A histidine on a β-strand marked the binding site on the target, an N-acetyltransferase domain-containing protein from Actinomycetes. The starting design was a helical minibinder of 87 residues.

Target sequence: MADVTVQDDPAQSRYDALLGGGLAGFAAYRLQPDAVVFTHTEVDPAFEGQGIGGALARGALDDVRARGLAVVPLCPFIRAWIERHPDYADLVRS

Starting binder: GPSLLERMRAFYRRIEEIVSSGDDSIENIIEIIDQYPSIVNIVEEYREEGIELSEEEERLFERVRRRSRRFRRRHRRKIEEWLRSLR

Modelled complex:
Amino acid sequence: MADVTVQDDPAQSRYDALLGGGLAGFAAYRLQPDAVVFTHTEVDPAFEGQGIGGALARGALDDVRARGLAVVPLCPFIRAWIERHPDYADLVRS
Amino acid sequence: GPSLLERMRAFYRRIEEIVSSGDDSIENIIEIIDQYPSIVNIVEEYREEGIELSEEEERLFERVRRRSRRFRRRHRRKIEEWLRSLR
Repeated sequence: MADVTVQDDPAQSRYDALLGGGLAGFAAYRLQPDAVVFTHTEVDPAFEGQGIGGALARGALDDVRARGLAVVPLCPFIRAWIERHPDYADLVRS
Repeated sequence: GPSLLERMRAFYRRIEEIVSSGDDSIENIIEIIDQYPSIVNIVEEYREEGIELSEEEERLFERVRRRSRRFRRRHRRKIEEWLRSLR
């Protein structure tokens, strides 16, 4: 079982996915007063097969919900992930 | 929504279109590289659920992985520059 930590990195305007202390992926964003606009997502190819993308999406979206913010999923990865995980659809701002 | 096979075929075809036409604008490049993590995530979710990929899916996924790596390497400097501009 992968022990992935997802945390906000506001200095770089992204959520980072860390595995074993190493950066395995990130979801870049721009902030709006009421929303997080996700623009680009990467998963390091060296970490493929370890569920990094799913952990990143879940961790980032859970954090956005906890902050009471909405999501604008311009990033194709986050958009497709939400489509496959409809429990997160309520976060999406049109 | 599109099946795993449909997503992989569209991804491969779109790369081939960009390479053959030479239309390597940053918008087109980002379109491609942002779709690959979804393909990987779907494969990961199948494996977590114990769903085996077919032989066709396995072969195509391996081709998609290799093509994606080559495409990103080819356009690495443009991608890095674009990422810096987001700050």

Binder helix 2 lay across target His40, Phe77, Arg84 and the Glu48–Gly51 loop, while helix 3 reached Phe26, His40, Glu42 and Glu48. All structures and outcomes were computed predictions, not measurements. Each round mutated the best design so far, called the parent, which was replaced only when a variant improved on it.

## Round 1: P37Q

Incorporating P37Q was predicted to reduce affinity. Pro37, in binder helix 2, had packed against target Phe77. The variant could not be placed reliably, and a long polar side chain may have suited that aromatic surface poorly.

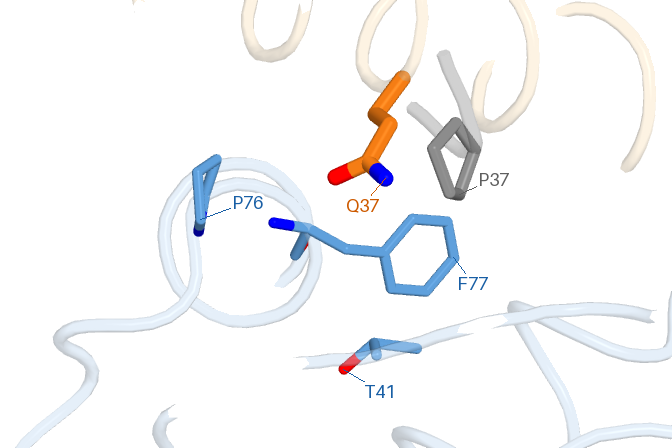
P37Q near target Thr41, Pro76 and Phe77, with the old side chain gray, the new one orange and target residues blue. The close-ups each come from a single predicted structure, whose polar contacts are dashed; the discussion ignores those that don't recur across predictions.

## Round 2: E44D

With E44D in place, the modelled binder plausibly bound less well. Glu44 of binder helix 2 had hydrogen-bonded to the backbone of target Gly49 and Gly51. The new pose was uncertain, but aspartate keeps the charge and is one carbon shorter, suggesting that reach mattered.

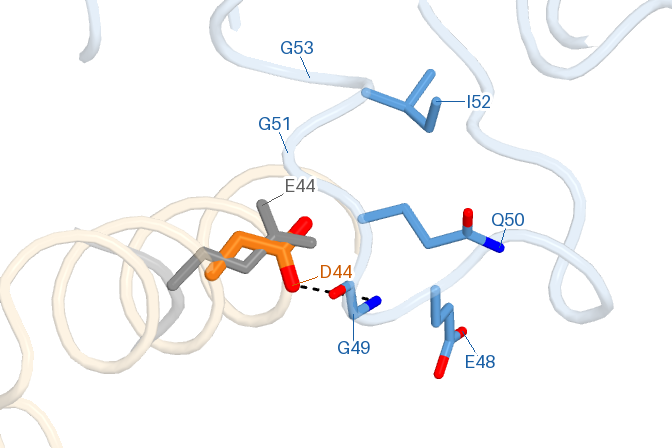
E44D beside target residues Glu48 to Gly53.

## Round 3: P37Y

With P37Y installed, the design was predicted to be an inferior binder. No dependable arrangement replaced the proline's contact with target Phe77. Although aromatic rings can stack, tyrosine was perhaps too bulky here.

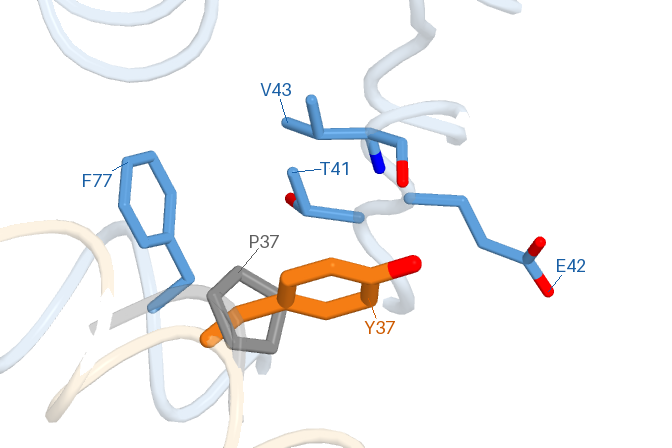
P37Y laid onto the parent's pose, with target Thr41, Glu42, Val43 and Phe77.

## Round 4: Y36R and R65S

In silico, Y36R with R65S left predicted affinity about the same. Target Glu48 had received a hydrogen bond and packing from binder Tyr36, and a salt bridge from Arg65 in helix 3. Arg36 now supplied the bridge, while Ser65 made no lasting contact. Relocating the positive charge apparently compensated for the losses, but neither mutation was kept.

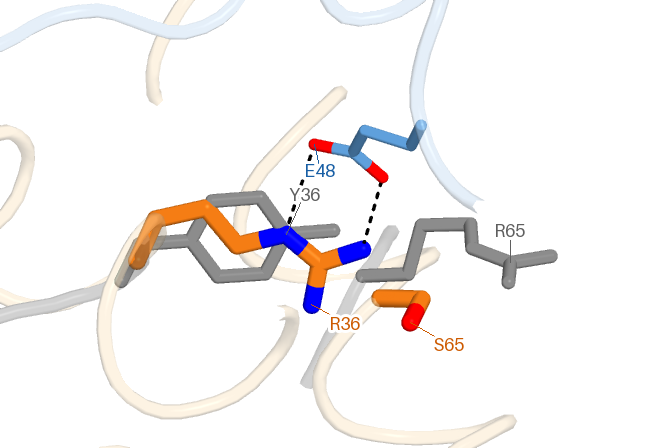
Y36R and R65S around target Glu48.

## Round 5: V40F and E44L

Incorporating V40F and E44L sharply reduced predicted affinity. Binder Val40 had rested on target Glu48, near the loop backbone held by binder Glu44, and the variant's position was unresolved. Leucine cannot make side-chain hydrogen bonds and phenylalanine may have crowded the loop, but their effects were not separated.

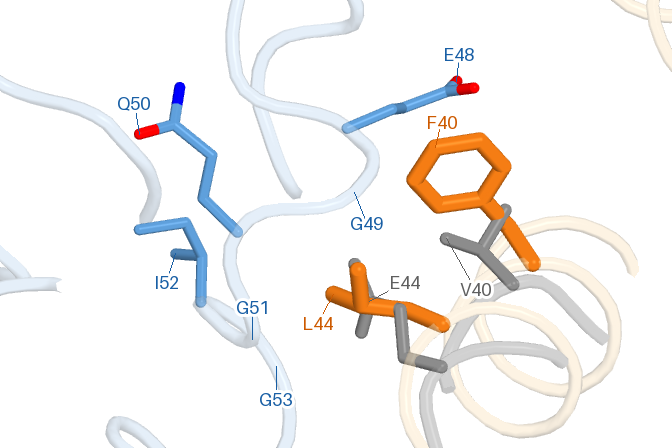
V40F and E44L laid onto the parent's pose, beside target Glu48 to Gly53.

## Round 6: Y36N and R65H

With Y36N and R65H in place, the design was expected to bind far worse. Two partners of target Glu48 were shortened, and no trustworthy pose emerged. Unlike round 4, this left neither position reliably positive, which may explain the difference.

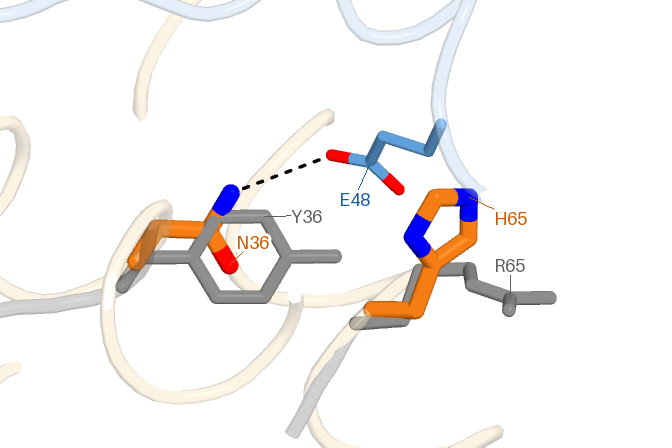
Y36N and R65H around target Glu48.

## Round 7: I18V and S38L

With I18V and S38L installed, the design was a superior binder in prediction and became the parent. In binder helix 2, Ser38 had only grazed target Pro76, Phe77 and Ala80, whereas Leu38 packed against Ala80. Binder Glu44 gained packing on Gly51, and Asp34 lost its packing on His40. Position 18, in helix 1, had no stable target contact before or after. Leucine's fit to a nonpolar patch was a plausible cause, although neither mutation was tested alone.

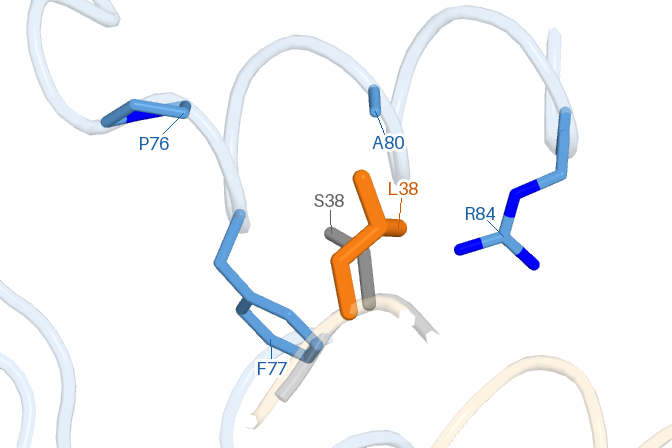
S38L with target Pro76, Phe77, Ala80 and Arg84.

## Round 8: P37S

In silico, P37S greatly lowered predicted affinity. In this parent, Pro37 only brushed target Thr41 and Phe77. Serine packed against Phe77 and hydrogen-bonded to the Val43 backbone, and nearby binder residues gained contacts too. However, binder Asp34 lost its hydrogen bond to His40 and binder Glu44 let go of Gly51, losses that may have outweighed the gains.

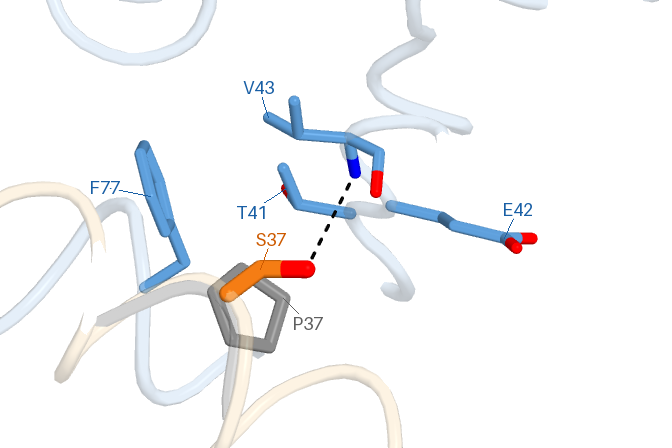
P37S with target Thr41, Glu42, Val43 and Phe77.

## Round 9: I42A

Incorporating I42A was predicted to weaken binding severely. Ile42 of binder helix 2 had leaned on target Arg84, whose side chain has a nonpolar stem. Alanine was probably too small to cover it, although the variant's contacts could not be established.

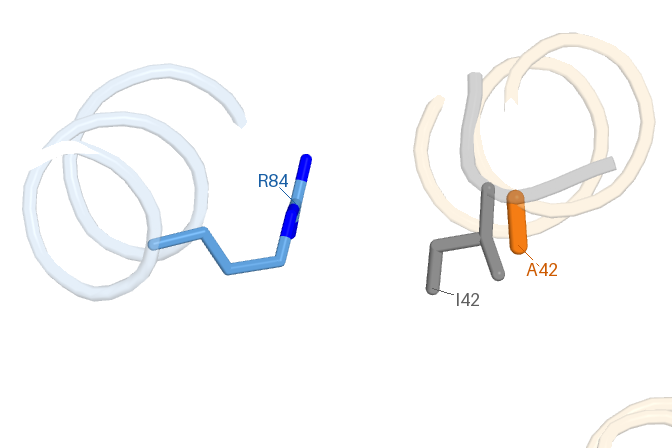
I42A opposite target Arg84.

## Round 10: P37G

With P37G in place, the modelled binder plausibly bound much worse. Glycine skimmed target Phe77 much as proline had, lost the faint touch on Thr41, and binder Ile30 gained contact with His40. These small changes did not explain the drop; glycine's flexibility may have contributed.

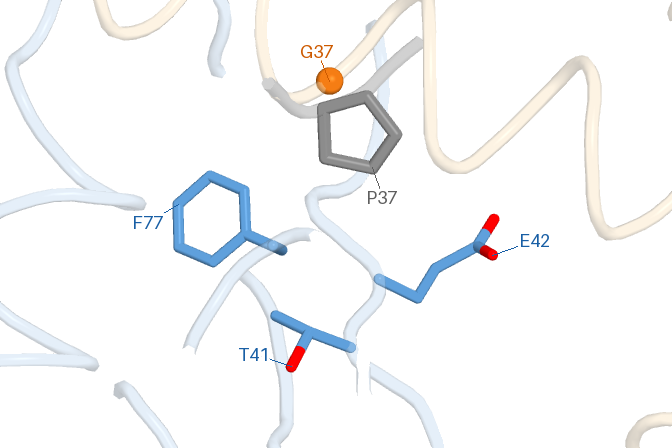
P37G with target Thr41, Glu42 and Phe77.

## Round 11: N41E

With N41E installed, the design was computed to be a poorer binder. Asn41 of binder helix 2 had touched target Phe77 and hydrogen-bonded to Arg84. Glutamate kept Phe77 and added Trp81 packing and a bond to the Gly54 backbone, but the Arg84 bond disappeared, as did that from binder Glu45 to His85. Those losses, or a charge placed among aromatic rings, may have cost more than the new contacts returned.

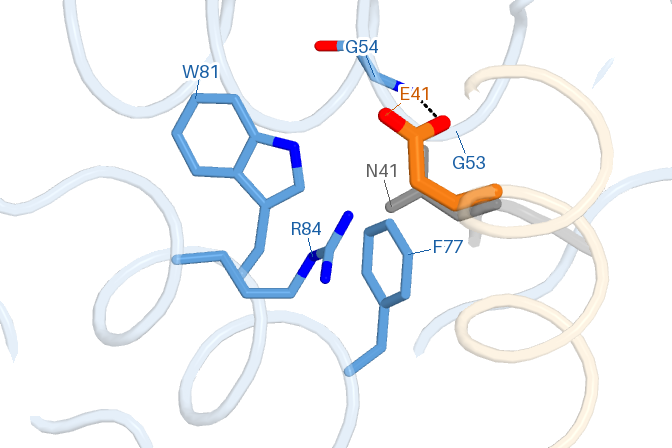
N41E with target Gly54, Phe77, Trp81 and Arg84.

## Round 12: P37V

In silico, P37V raised predicted affinity, and it was carried forward. Where proline had made glancing contact, valine packed against target Thr41, Glu42 and Phe77. Binder Ile30 and Asp34 gained packing on His40, and Asp34 bonded to the Thr41 backbone. A compact, branched hydrophobe seemed to fill a space that glutamine, tyrosine, serine and glycine had not suited.

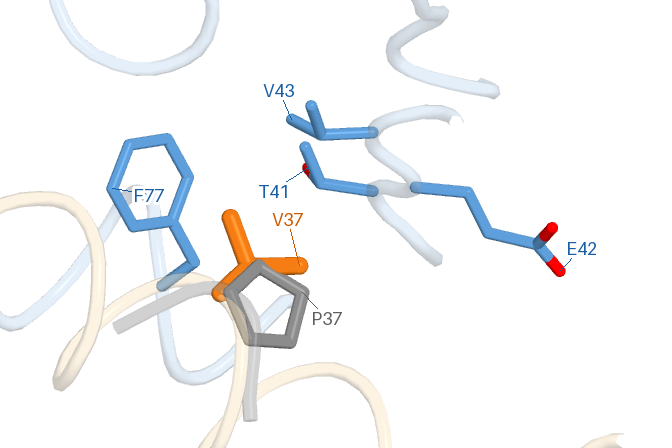
P37V with target Thr41, Glu42, Val43 and Phe77.

## Round 13: D34L

Incorporating D34L caused a large fall in predicted affinity. Asp34 of binder helix 2 had hydrogen-bonded to target His40 and the Thr41 backbone while touching Pro76 and Phe77. The variant had no reliable pose, possibly because leucine, though similarly branched, cannot form those bonds.

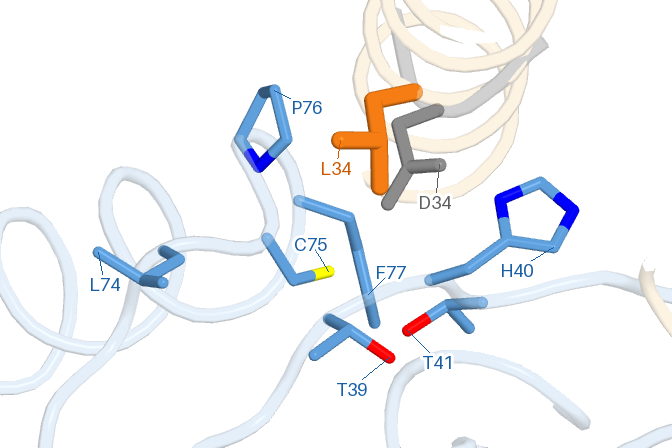
D34L laid onto the parent's pose, with target His40, Thr41, Pro76 and Phe77.

## Round 14: Y36Q and L38Y

With Y36Q and L38Y in place, binding was expected to be far weaker. Binder Gln36 kept the hydrogen bond to target Glu48 but lost the ring's packing. Tyr38 retained leucine's contacts with target Phe77 and Ala80 and added Arg84, while binder Glu44 stopped packing against Gly51. Lost packing at 36, excess bulk at 38, or both could have been responsible.

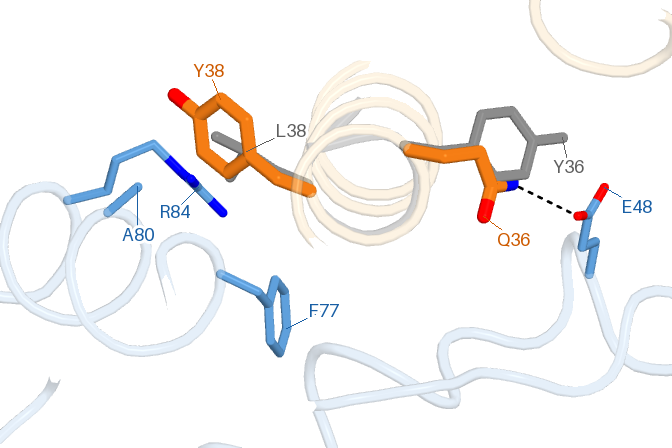
Y36Q and L38Y with target Glu48, Phe77, Ala80 and Arg84.

## Round 15: I30L

With I30L installed, the design was predicted to be a better binder and became the parent. Both side chains packed from helix 2 against target His40, so the contacts offered no explanation. Leucine's different branching or greater helix propensity may have helped.

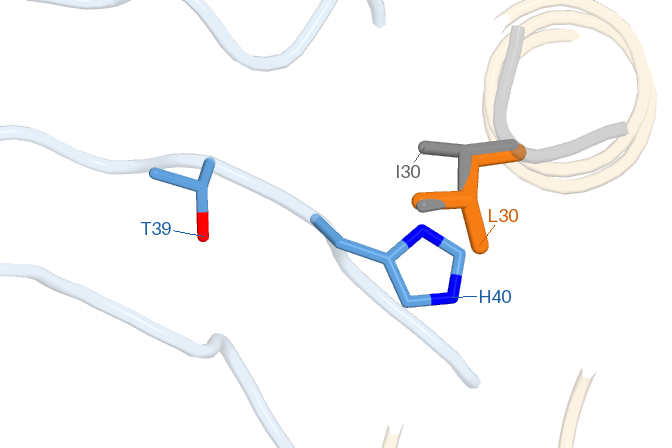
I30L beside target Thr39 and His40.

## Round 16: I79Y

In silico, I79Y increased predicted affinity, and it was retained. Ile79 of binder helix 3 had scarcely reached target Glu42. Tyrosine packed against His40 and Glu42 and hydrogen-bonded to His40, suggesting that both its length and its hydroxyl were useful. Binder Asp34 also gained a bond to the Phe77 backbone, and Arg65 recovered its original salt bridge to Glu48.

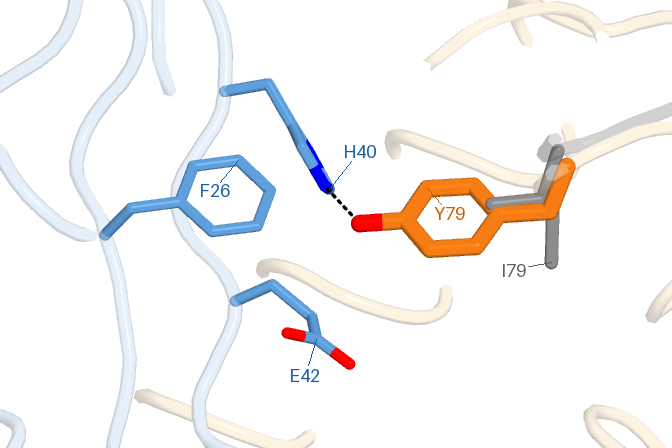
I79Y with target Phe26, His40 and Glu42.

## Round 17: D34Y

Incorporating D34Y reduced predicted affinity drastically. Binder Asp34 had bonded to target His40 and the backbones of Thr41 and Phe77, whereas tyrosine lay against target Arg79 and Ala80 in a shifted pose. Binder Leu30 and Ile33 left His40 for Pro76, and binder Arg7 approached the like-charged Arg84. The ring probably could not fit the aspartate's polar niche.

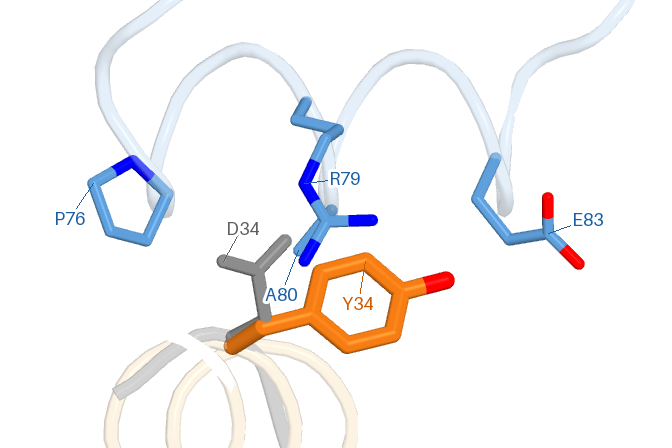
D34Y with the parent laid onto the new pose, near target Pro76, Arg79, Ala80 and Glu83.

## Round 18: I42H

With I42H in place, the modelled binder plausibly bound far less well. Histidine did not sustain isoleucine's packing on target Arg84. Binder Asn41 also lost its bond to that arginine, and Asp34 lost hold of Phe77. Together with I42A, this suggested a need for aliphatic bulk.

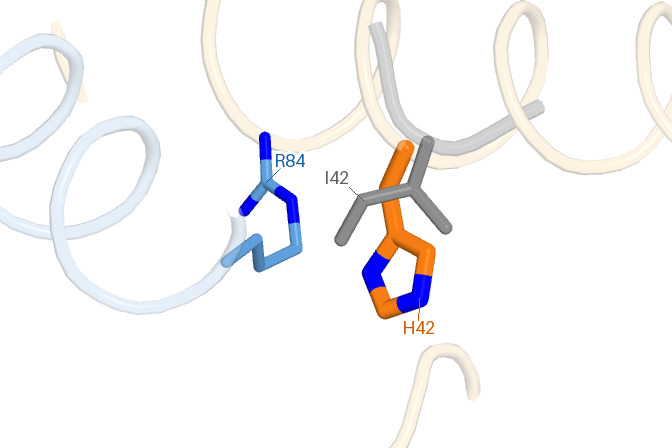
I42H opposite target Arg84.

## Round 19: D34H

With D34H installed, the design was predicted to be a greatly inferior binder. Histidine exchanged the aspartate's network for packing on target Ala80 and a hydrogen bond to Glu83. The binder shifted again, taking Leu30 and Ile33 off His40 and bringing Arg7 near Arg84. Hydrogen-bonding ability alone apparently could not replace a small carboxylate.

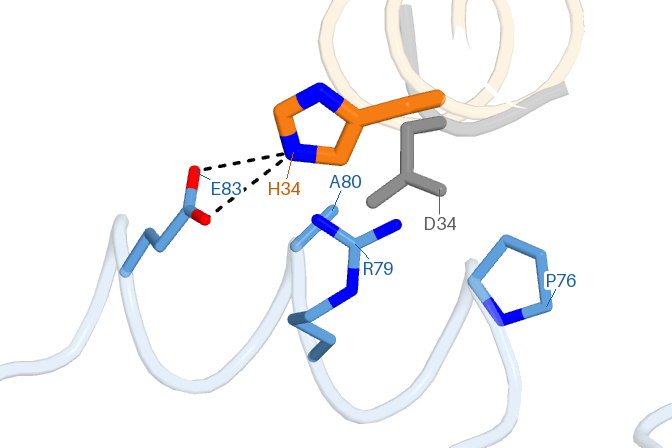
D34H with the parent laid onto the new pose, near target Pro76, Arg79, Ala80 and Glu83.

## Final design and target preferences

The best design arose in round 16 and carried I18V, I30L, P37V, S38L and I79Y. It was predicted to bind far better than the starting design, with a confidently modelled interface.

Final binder: GPSLLERMRAFYRRIEEVVSSGDDSIENILEIIDQYVLIVNIVEEYREEGIELSEEEERLFERVRRRSRRFRRRHRRKYEEWLRSLR

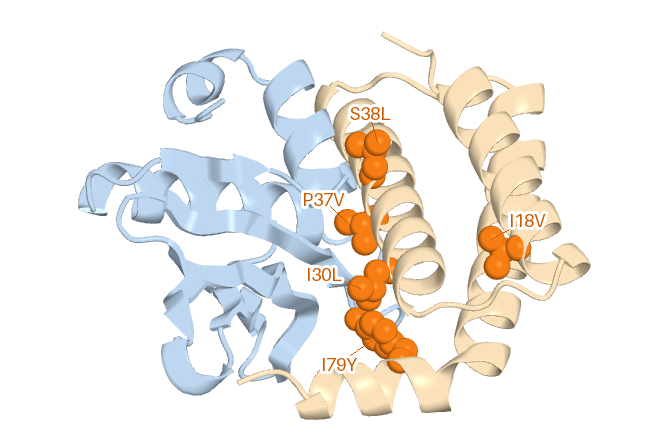
The final complex, with the target pale blue, the binder pale orange and side chains differing from the start as orange spheres.

The predictions favored a helix 2 anchored by two carboxylates: Asp34, bonding to target His40 and the Thr41 and Phe77 backbones, and Glu44, reaching the Gly49–Gly51 backbone. Around these they preferred aliphatic side chains, with binder Leu30 on His40, Val37 between the strand and Phe77, and Ile42 on Arg84. Leu38 on Phe77 and Ala80 fitted this pattern, although it arrived together with Val18. Neutral Asn41 was preferred to glutamate, and Tyr79 gave helix 3 a further hold on His40. Target Glu48 was served about equally by binder Tyr36 with Arg65 or by Arg36 with Ser65.

The predictions disfavored larger or nonpolar replacements for Asp34, shortening Glu44, and alanine or histidine at 42, as well as glycine, polar or aromatic residues at 37. They also weighed heavily against the pairs V40F with E44L, Y36N with R65H, and Y36Q with L38Y. Added contacts did not ensure better predicted binding, particularly when existing hydrogen bonds were lost.